Designing a minibinder against the methanesulfonate monooxygenase small subunit

Target, the bacterial methanesulfonate monooxygenase small subunit: MESPQTIEALIYKSCLILDDKDFDGYLGLCDTAFHYSVSTYNPEIRKDMIWLEHDLEGMKTLFSNLSKHNSNYYPLSRRARIYVVEKLEDGLKTKVTSALQVFRTSLDGGVTELFAMGKMIDVVQMYDEGLKFLDRNIRLEARMLGFGFHIPF

Starting minibinder: GIELIRKKVLKAAEKIIKEILKKNGVDLKKVKIDLKIKKDEKDDDLYYVNVEIIVRYKKSGKLAAEVYIMFYKRDGGPVKAGPPLILKISPEN

Co-folded model of the target and the binder:
Amino acid sequence: MESPQTIEALIYKSCLILDDKDFDGYLGLCDTAFHYSVSTYNPEIRKDMIWLEHDLEGMKTLFSNLSKHNSNYYPLSRRARIYVVEKLEDGLKTKVTSALQVFRTSLDGGVTELFAMGKMIDVVQMYDEGLKFLDRNIRLEARMLGFGFHIPF
Amino acid sequence: GIELIRKKVLKAAEKIIKEILKKNGVDLKKVKIDLKIKKDEKDDDLYYVNVEIIVRYKKSGKLAAEVYIMFYKRDGGPVKAGPPLILKISPEN
Repeated sequence: MESPQTIEALIYKSCLILDDKDFDGYLGLCDTAFHYSVSTYNPEIRKDMIWLEHDLEGMKTLFSNLSKHNSNYYPLSRRARIYVVEKLEDGLKTKVTSALQVFRTSLDGGVTELFAMGKMIDVVQMYDEGLKFLDRNIRLEARMLGFGFHIPF
Repeated sequence: GIELIRKKVLKAAEKIIKEILKKNGVDLKKVKIDLKIKKDEKDDDLYYVNVEIIVRYKKSGKLAAEVYIMFYKRDGGPVKAGPPLILKISPEN
């Protein structure tokens, strides 16, 4: 399966297909060793603290269970903006730091509100078929109130 | 020891989730609260503990809340709670 050839195309496609709930498409952008995490920075201890994490199989399980757990889940709209692109020391991987805003619209369509805000920190690598994600870390700056959110950011 | 810290963490997590549930209109008598330490780790003089909290309505089995809280403690210091991540919270109608 072809994968995006540029950093921008990969990042923005990932957000779009998640918004469209195309989870198979999203998994197709991920390497078999993919790792996902959601964390917050704790300045008191100068350390990221991970709330949750999944490997690729954990992501597949999460996606397969979405229709079973939330028949009335809210549409999400992701806005990402790439800030920094930096090649890592091994010369193969690239770290991409993006601003991420996730908006949620009520089921009646009346209110759209900021649901999550932070940094999206990706590690990607080029393959014959294009770029793929090795790692995605969502580093939240705002702590979100729950509204039945089970979909990965 | 470590087992005492884990007991203190679970006790603190239970208190925090009960406050969250009350503020969000979830009747404590109607739910079952399941607390689980997902991971604990020591890094130098820092010990930290990730607690997963799953809350379900007793009658329906429906998910009422899903919350993650990270706790941390330096040697000789108190157990502190980081900010909770609230993935779901739903009052019953």

The starting binder laid its strands against two stretches of the target. One ran from Asn42 to Glu53 and offered the charges of Glu44, Lys47 and Glu53 alongside the nonpolar side chains of Ile45, Met49, Trp51 and Leu52. The other, from Arg143 to His150, was largely loop. All structures and binding outcomes here were predicted computationally, and none was measured.

1. The first variant changed proline 84 to glutamate, in a binder loop where the proline only grazed the target's Trp51 and Arg143. It scored level with the starting design, which was retained. Glu84 formed a salt bridge with the target's Arg143, but exposed charge pairs often gain little because both partners give up favorable contact with water.

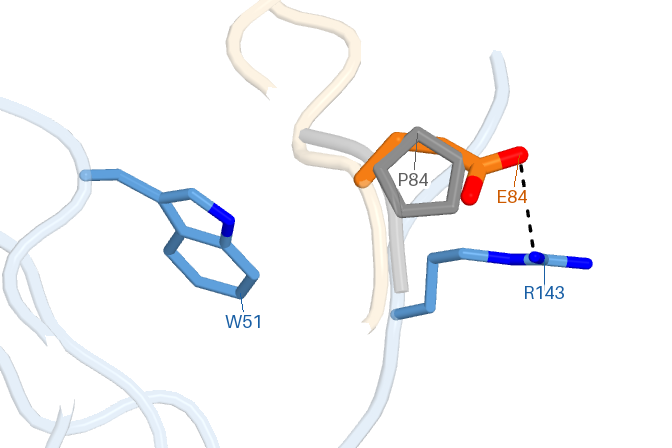
Proline 84 to glutamate near the target's Trp51 and Arg143, with the old side chain gray, the new one orange and target residues blue. These views use one predicted model apiece and draw its polar contacts as dashes; some don't hold up in repeat predictions, and the text doesn't count them.

2. In the binder's third strand, methionine 70 was changed to proline. The methionine had rested against the target's Met49, Ile50 and Trp51. Predicted binding was essentially unchanged, and the substitution was not kept. Pro70 still reached the target's Met49 and Trp51, suggesting that a long side chain was unnecessary here.

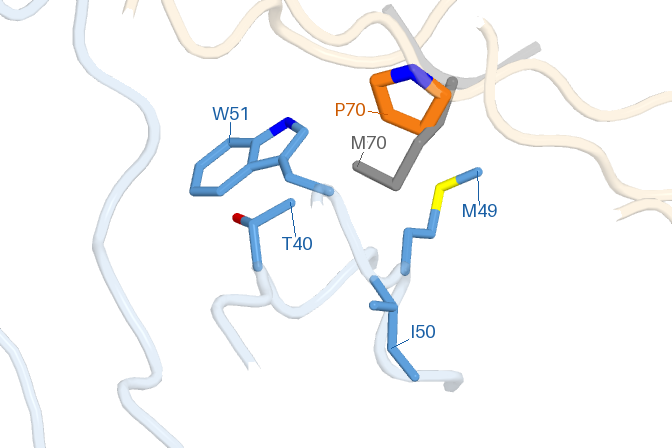
Methionine 70 to proline, with the target's Thr40, Met49, Ile50 and Trp51.

3. Also in the third strand, glutamate 66, which hydrogen-bonded to the target's His150, was changed to leucine. This variant was expected to be a stronger binder and became the best design so far. The binder shifted, bringing the new leucine lightly against the target's Leu62 and Leu66, while binder Leu85 gained contact with the target's Val38. A nonpolar side chain probably suited these leucines better than a charge, though the repositioning may have mattered as much.

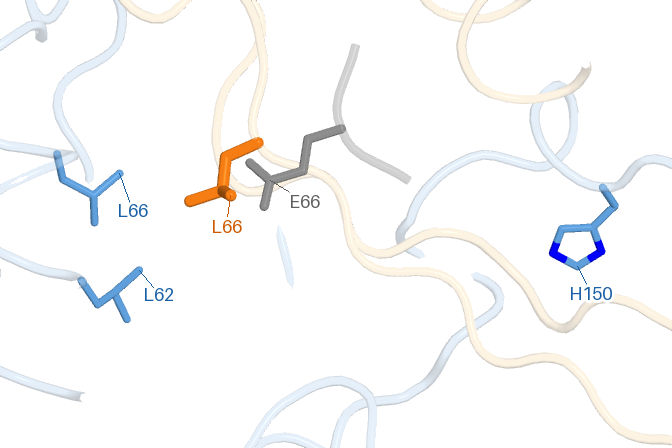
Glutamate 66 to leucine, with the target's Leu62, Leu66 and His150.

4. Three substitutions came together: tyrosine 48 to glutamine, methionine 70 to alanine and glycine 82 to leucine. On the target, the tyrosine had covered Ile45, Lys47 and Met49, the methionine had met Met49, Ile50 and Trp51, and the glycine had no stable partner. The variant scored above the best design so far, and all three were carried forward. In a shifted pose, Gln48 made only light contact, Ala70 stayed on the target's Trp51, and Leu82 reached from its loop to the target's Thr40, Asn42, Met49 and Trp51. The leucine may have filled space freed by shortening residue 70, but the individual contributions could not be separated.

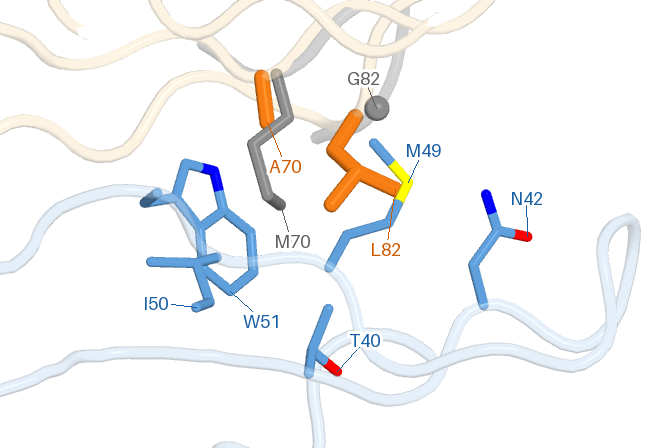
Methionine 70 to alanine and glycine 82 to leucine, with the target's Thr40, Asn42, Met49, Ile50 and Trp51.

5. Lysine 42 to tyrosine altered a position in the binder's first strand that had no lasting contact with the target. The prediction hardly moved, so the lysine stayed. The tyrosine found no partner either, and a new hydrogen bond from binder Lys88 to the target's Asn70 brought no evident benefit.

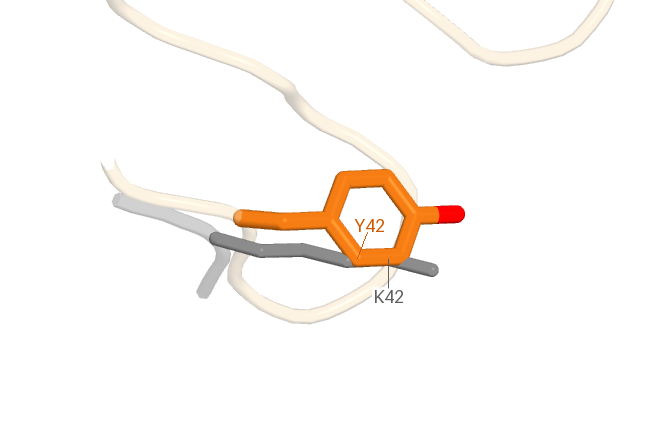
Lysine 42 to tyrosine, with no target residue near enough to draw.

6. Lysine 23 to arginine replaced a residue in the binder's first helix that lay against the target's Phe149. A much weaker binder was expected, and the variant was dropped. Arg23 had no stable contact, the pose moved, and binder Tyr72 lost its hydrogen bond to the target's Glu44. Since the charge was preserved, the broader tip of arginine may have fitted poorly where lysine's slender chain had met the ring.

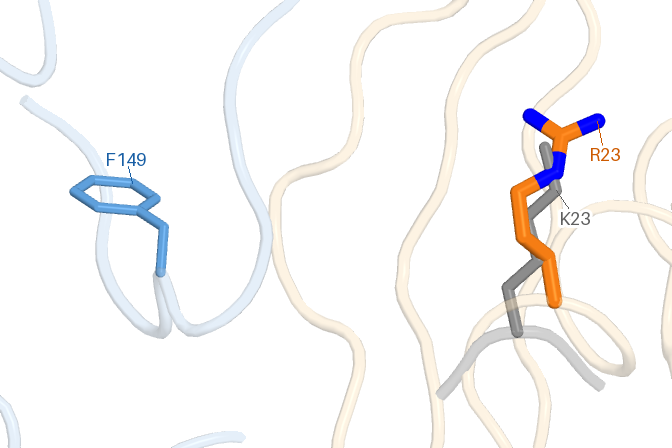
Lysine 23 to arginine, with the target's Phe149.

7. Lysine 62, a binder loop residue that brushed the target's His69, was changed to proline. The variant scored far below the best design so far and was discarded. It could not be placed reliably on the target. So slight a contact hardly explained this, but proline restricts the backbone and may have distorted the loop.

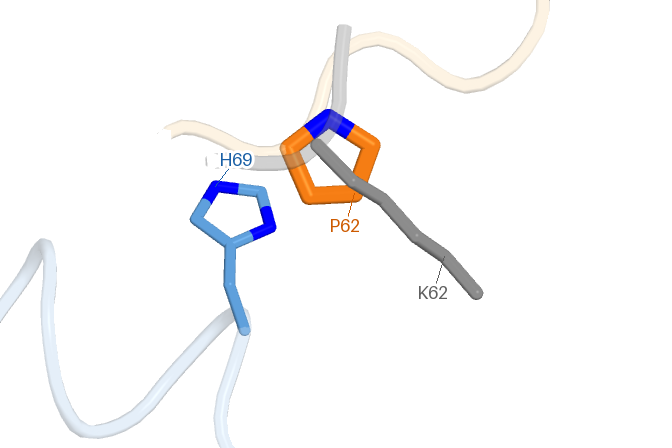
Lysine 62 to proline, overlaid on the earlier design's pose, with the target's His69.

8. In the binder's fourth strand, leucine 87 was changed to methionine. The leucine had sat lightly among the target's Leu52, Leu62, Leu66, Ile151 and Pro152. This variant was expected to bind far more weakly and was set aside. No dependable pose emerged. Both residues are nonpolar, so this hydrophobic patch may have favored leucine's branched shape over a longer, more flexible chain.

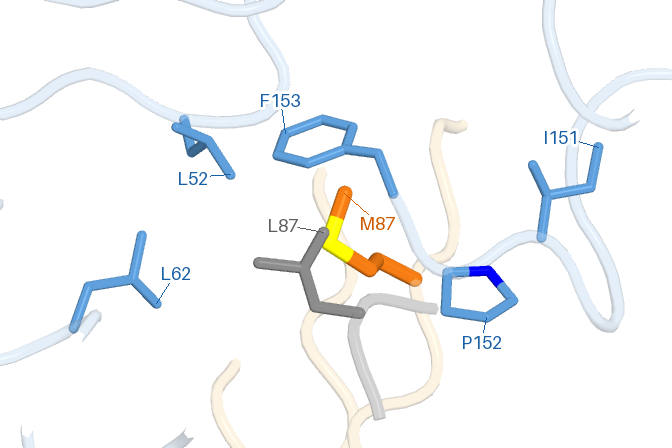
Leucine 87 to methionine, overlaid on the earlier design's pose, with the target's Leu52, Leu62, Ile151, Pro152 and Phe153.

9. Leucine 85 to proline changed a residue of the same strand that nestled against the target's Val38, Trp51, Leu52 and Phe153. The variant scored well below the best design so far, and the leucine was kept. The binder moved, Pro85 met the target's Leu145 instead, and binder Tyr68 came away from the target's Trp51. The substitution probably both emptied a hydrophobic site and disturbed the strand, since proline lacks a backbone amide hydrogen.

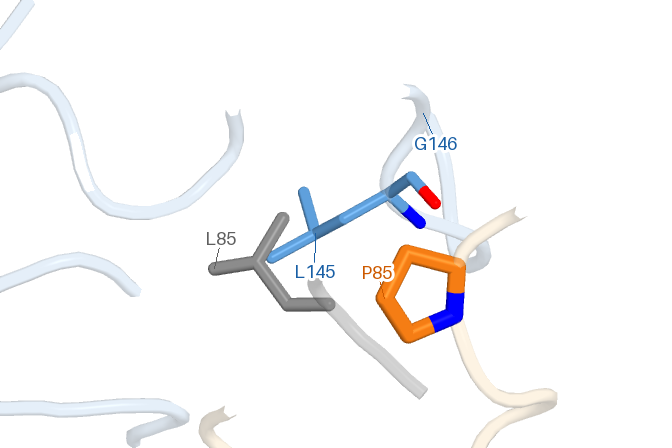
Leucine 85 to proline, with the old binder overlaid on the new pose and the target's Leu145 and Gly146 drawn.

10. This variant combined glutamine 48 to valine, leucine 82 to valine and proline 84 to serine. The glutamine had skimmed the target's Asp48 and Met49, and the proline its Trp51, while the leucine had engaged its Thr40, Asn42, Met49 and Trp51. Together the substitutions were expected to give a much weaker binder, and none was kept. The placement on the target became uncertain. Shortening Leu82 was a plausible cause, given its broad contact, but the other changes could have contributed.

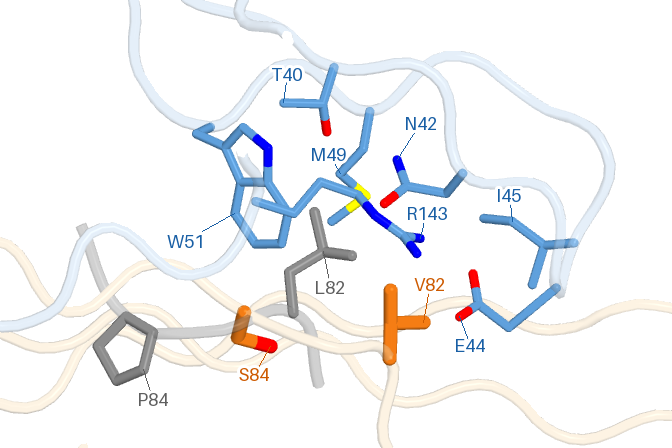
Leucine 82 to valine and proline 84 to serine, with the target's Thr40, Asn42, Glu44, Ile45, Met49, Trp51 and Arg143.

11. Arginine 74, in the binder's third strand and just within reach of the target's Ile45, was changed to methionine. The variant scored about the same as the best design so far and was not adopted. Met74 settled more firmly on that isoleucine, while binder Leu82 lost contact with the target's Asn42. Extra packing at this edge apparently added little overall.

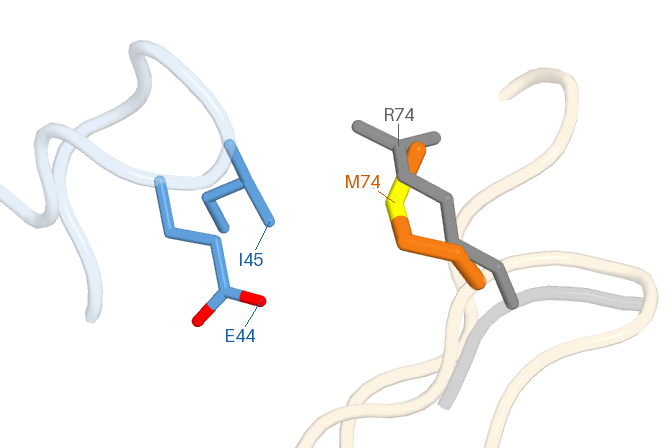
Arginine 74 to methionine, with the target's Glu44 and Ile45.

12. Tyrosine 72 to glutamate replaced a third-strand residue that hydrogen-bonded to the target's Glu44 and lay across its Ile45 and Met49. The variant fell far below the best design so far and was rejected. It had no convincing pose. Glutamate removed both the ring and the hydrogen-bond donor, and its negative charge would likely have been repelled by the target's Glu44.

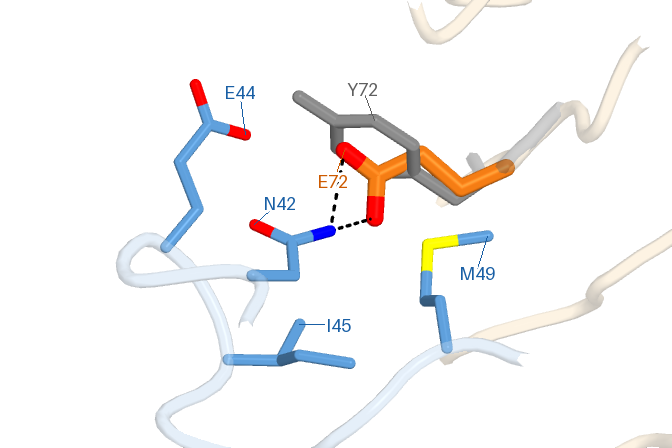
Tyrosine 72 to glutamate, with the target's Asn42, Glu44, Ile45 and Met49.

13. Leucine 63, a binder loop residue resting on the target's Asn65 and His69, was changed to valine. Expected binding was much weaker, so the leucine remained. Val63 only grazed the target's His69 and Asn70, and hydrogen bonds were lost from binder Arg56 to target Asn65 and from binder Tyr72 to target Glu44. The shorter side chain may have supported this end poorly, loosening distant contacts too.

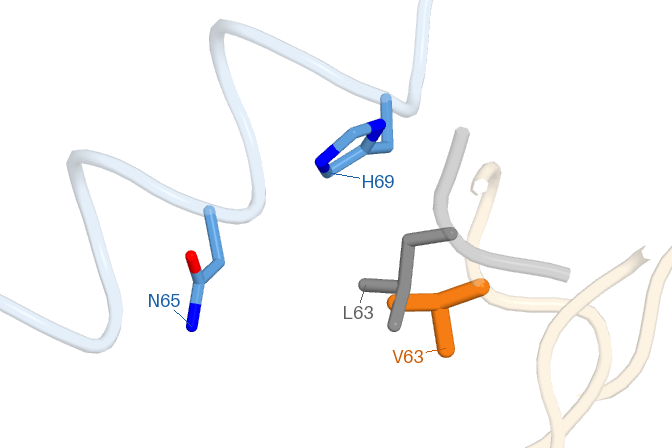
Leucine 63 to valine, with the target's Asn65 and His69.

14. Phenylalanine 71 to methionine, proline 83 to tryptophan and isoleucine 86 to asparagine were made together. The phenylalanine had brushed the target's Met49, the proline's backbone had hydrogen-bonded to its Trp51, and the isoleucine had leaned on its Phe149 and His150. The combination scored far below the best design so far and was abandoned. In a shifted pose, Met71 still brushed Met49, Trp83 had no stable partner, and Asn86 only skimmed the target's Leu145 and Gly146. Added bulk at 83 or polarity at 86 could have been responsible, but neither was tested alone.

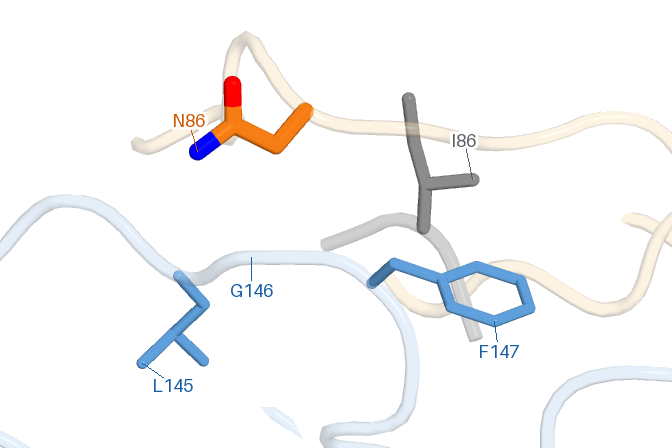
Isoleucine 86 to asparagine, with the old binder overlaid on the new pose and the target's Leu145, Gly146 and Phe147 drawn.

15. In the binder's first helix, isoleucine 20, which packed against the target's Phe149, was changed to aspartate. The variant was expected to be a far weaker binder and went no further. Its position on the target was poorly defined. Burying a carboxylate against a phenyl ring is costly, and aspartate may also have destabilized the helix.

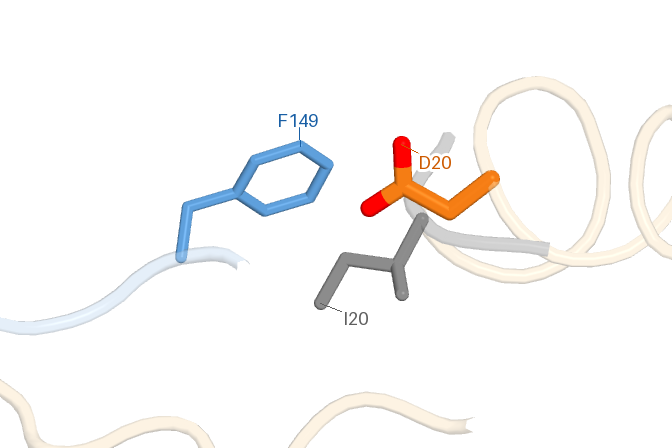
Isoleucine 20 to aspartate, overlaid on the earlier design's pose, with the target's Phe149.

16. Lysine 80 to valine changed a binder loop residue that lay along the target's Glu44 and formed a salt bridge with it. The variant scored far below the best design so far, and the lysine was retained. Val80 made no lasting contact, and binder Tyr72 also stopped packing against Glu44. This charge pair, unlike the one in the first variant, seemed to support a neighboring interaction.

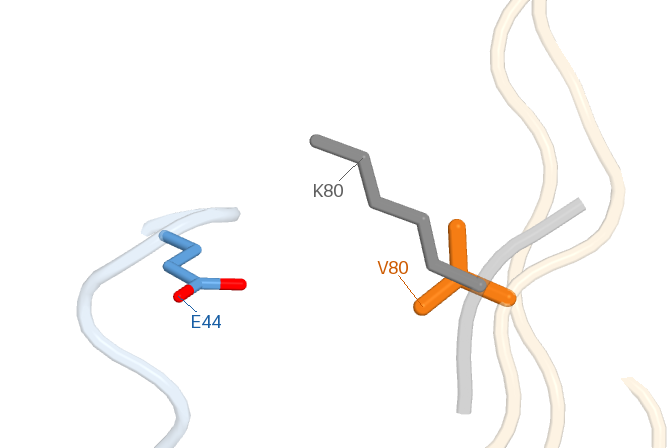
Lysine 80 to valine, with the target's Glu44.

17. Binder proline 83, whose backbone hydrogen-bonded to the target's Trp51, was changed to alanine. A weaker binder was expected, so the proline stayed. The hydrogen bond survived, and the contacts did not explain the decline. Proline's rigidity may have helped hold the loop in shape.

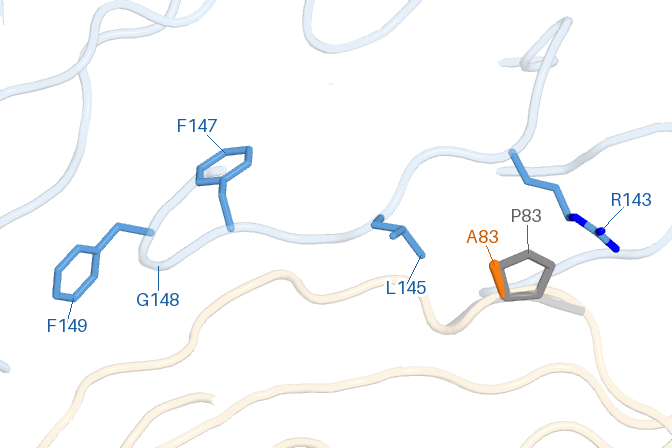
Proline 83 to alanine, with the target's Arg143, Leu145, Phe147, Gly148 and Phe149.

18. Valine 49, in the binder's second strand and without a stable target contact, was changed to glycine. The variant scored above the best design so far and replaced it. Gly49 had no partner either, but neighboring Asn50 now packed on the target's Trp51, while binder Lys80 and Leu82 gave up some packing on the target's Glu44 and Asn42, respectively. The benefit was presumably indirect, perhaps from a slight adjustment of the strand.

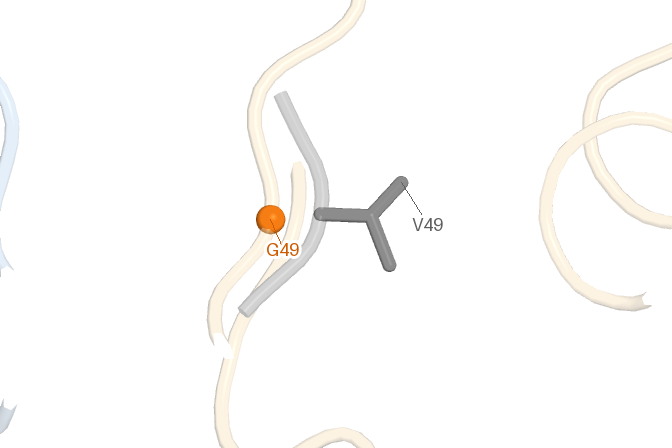
Valine 49 to glycine, with no target residue near enough to draw.

The best design overall came from variant 18 and was expected to be a much stronger binder than the start, with a confidently predicted interface. It carried tyrosine 48 to glutamine, valine 49 to glycine, glutamate 66 to leucine, methionine 70 to alanine and glycine 82 to leucine.

Final sequence: GIELIRKKVLKAAEKIIKEILKKNGVDLKKVKIDLKIKKDEKDDDLYQGNVEIIVRYKKSGKLAALVYIAFYKRDGGPVKALPPLILKISPEN

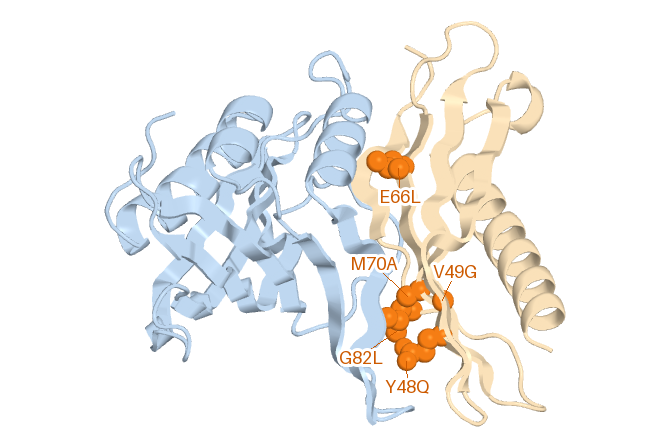
The final complex, with the target pale blue, the binder pale orange and side chains that differ from the start as orange spheres.

The predictions favored a binder that surrounded the target's Trp51 and nearby Val38, Met49 and Leu52 with largely nonpolar side chains: Tyr68, Leu82, Leu85 and a small Ala70, with Pro83 supplying a backbone hydrogen bond. They also favored binder leucines at 66 and 87 against the target's Leu62, and at 63 against its Asn65. Near the target's Phe149, the binder did best keeping Ile20 and Lys23, although neither was among the final design's main contacts.

Among polar contacts, the target's Glu44 was best served by a hydrogen-bonding aromatic, binder Tyr72, together with a positive charge, binder Lys80. Salt bridges from binder Lys39 and Asp43 to the target's Glu53 and Lys47 were present at both start and finish, but went untested.

The predictions argued against negative charge facing the target's Glu44 or Phe149, proline at binder positions 62 and 85, and even conservative swaps at 23, 63 and 87. They favored preserving side-chain shape at these fitted positions, while extra contacts at the margins, from binder positions 74 and 84, brought no gain.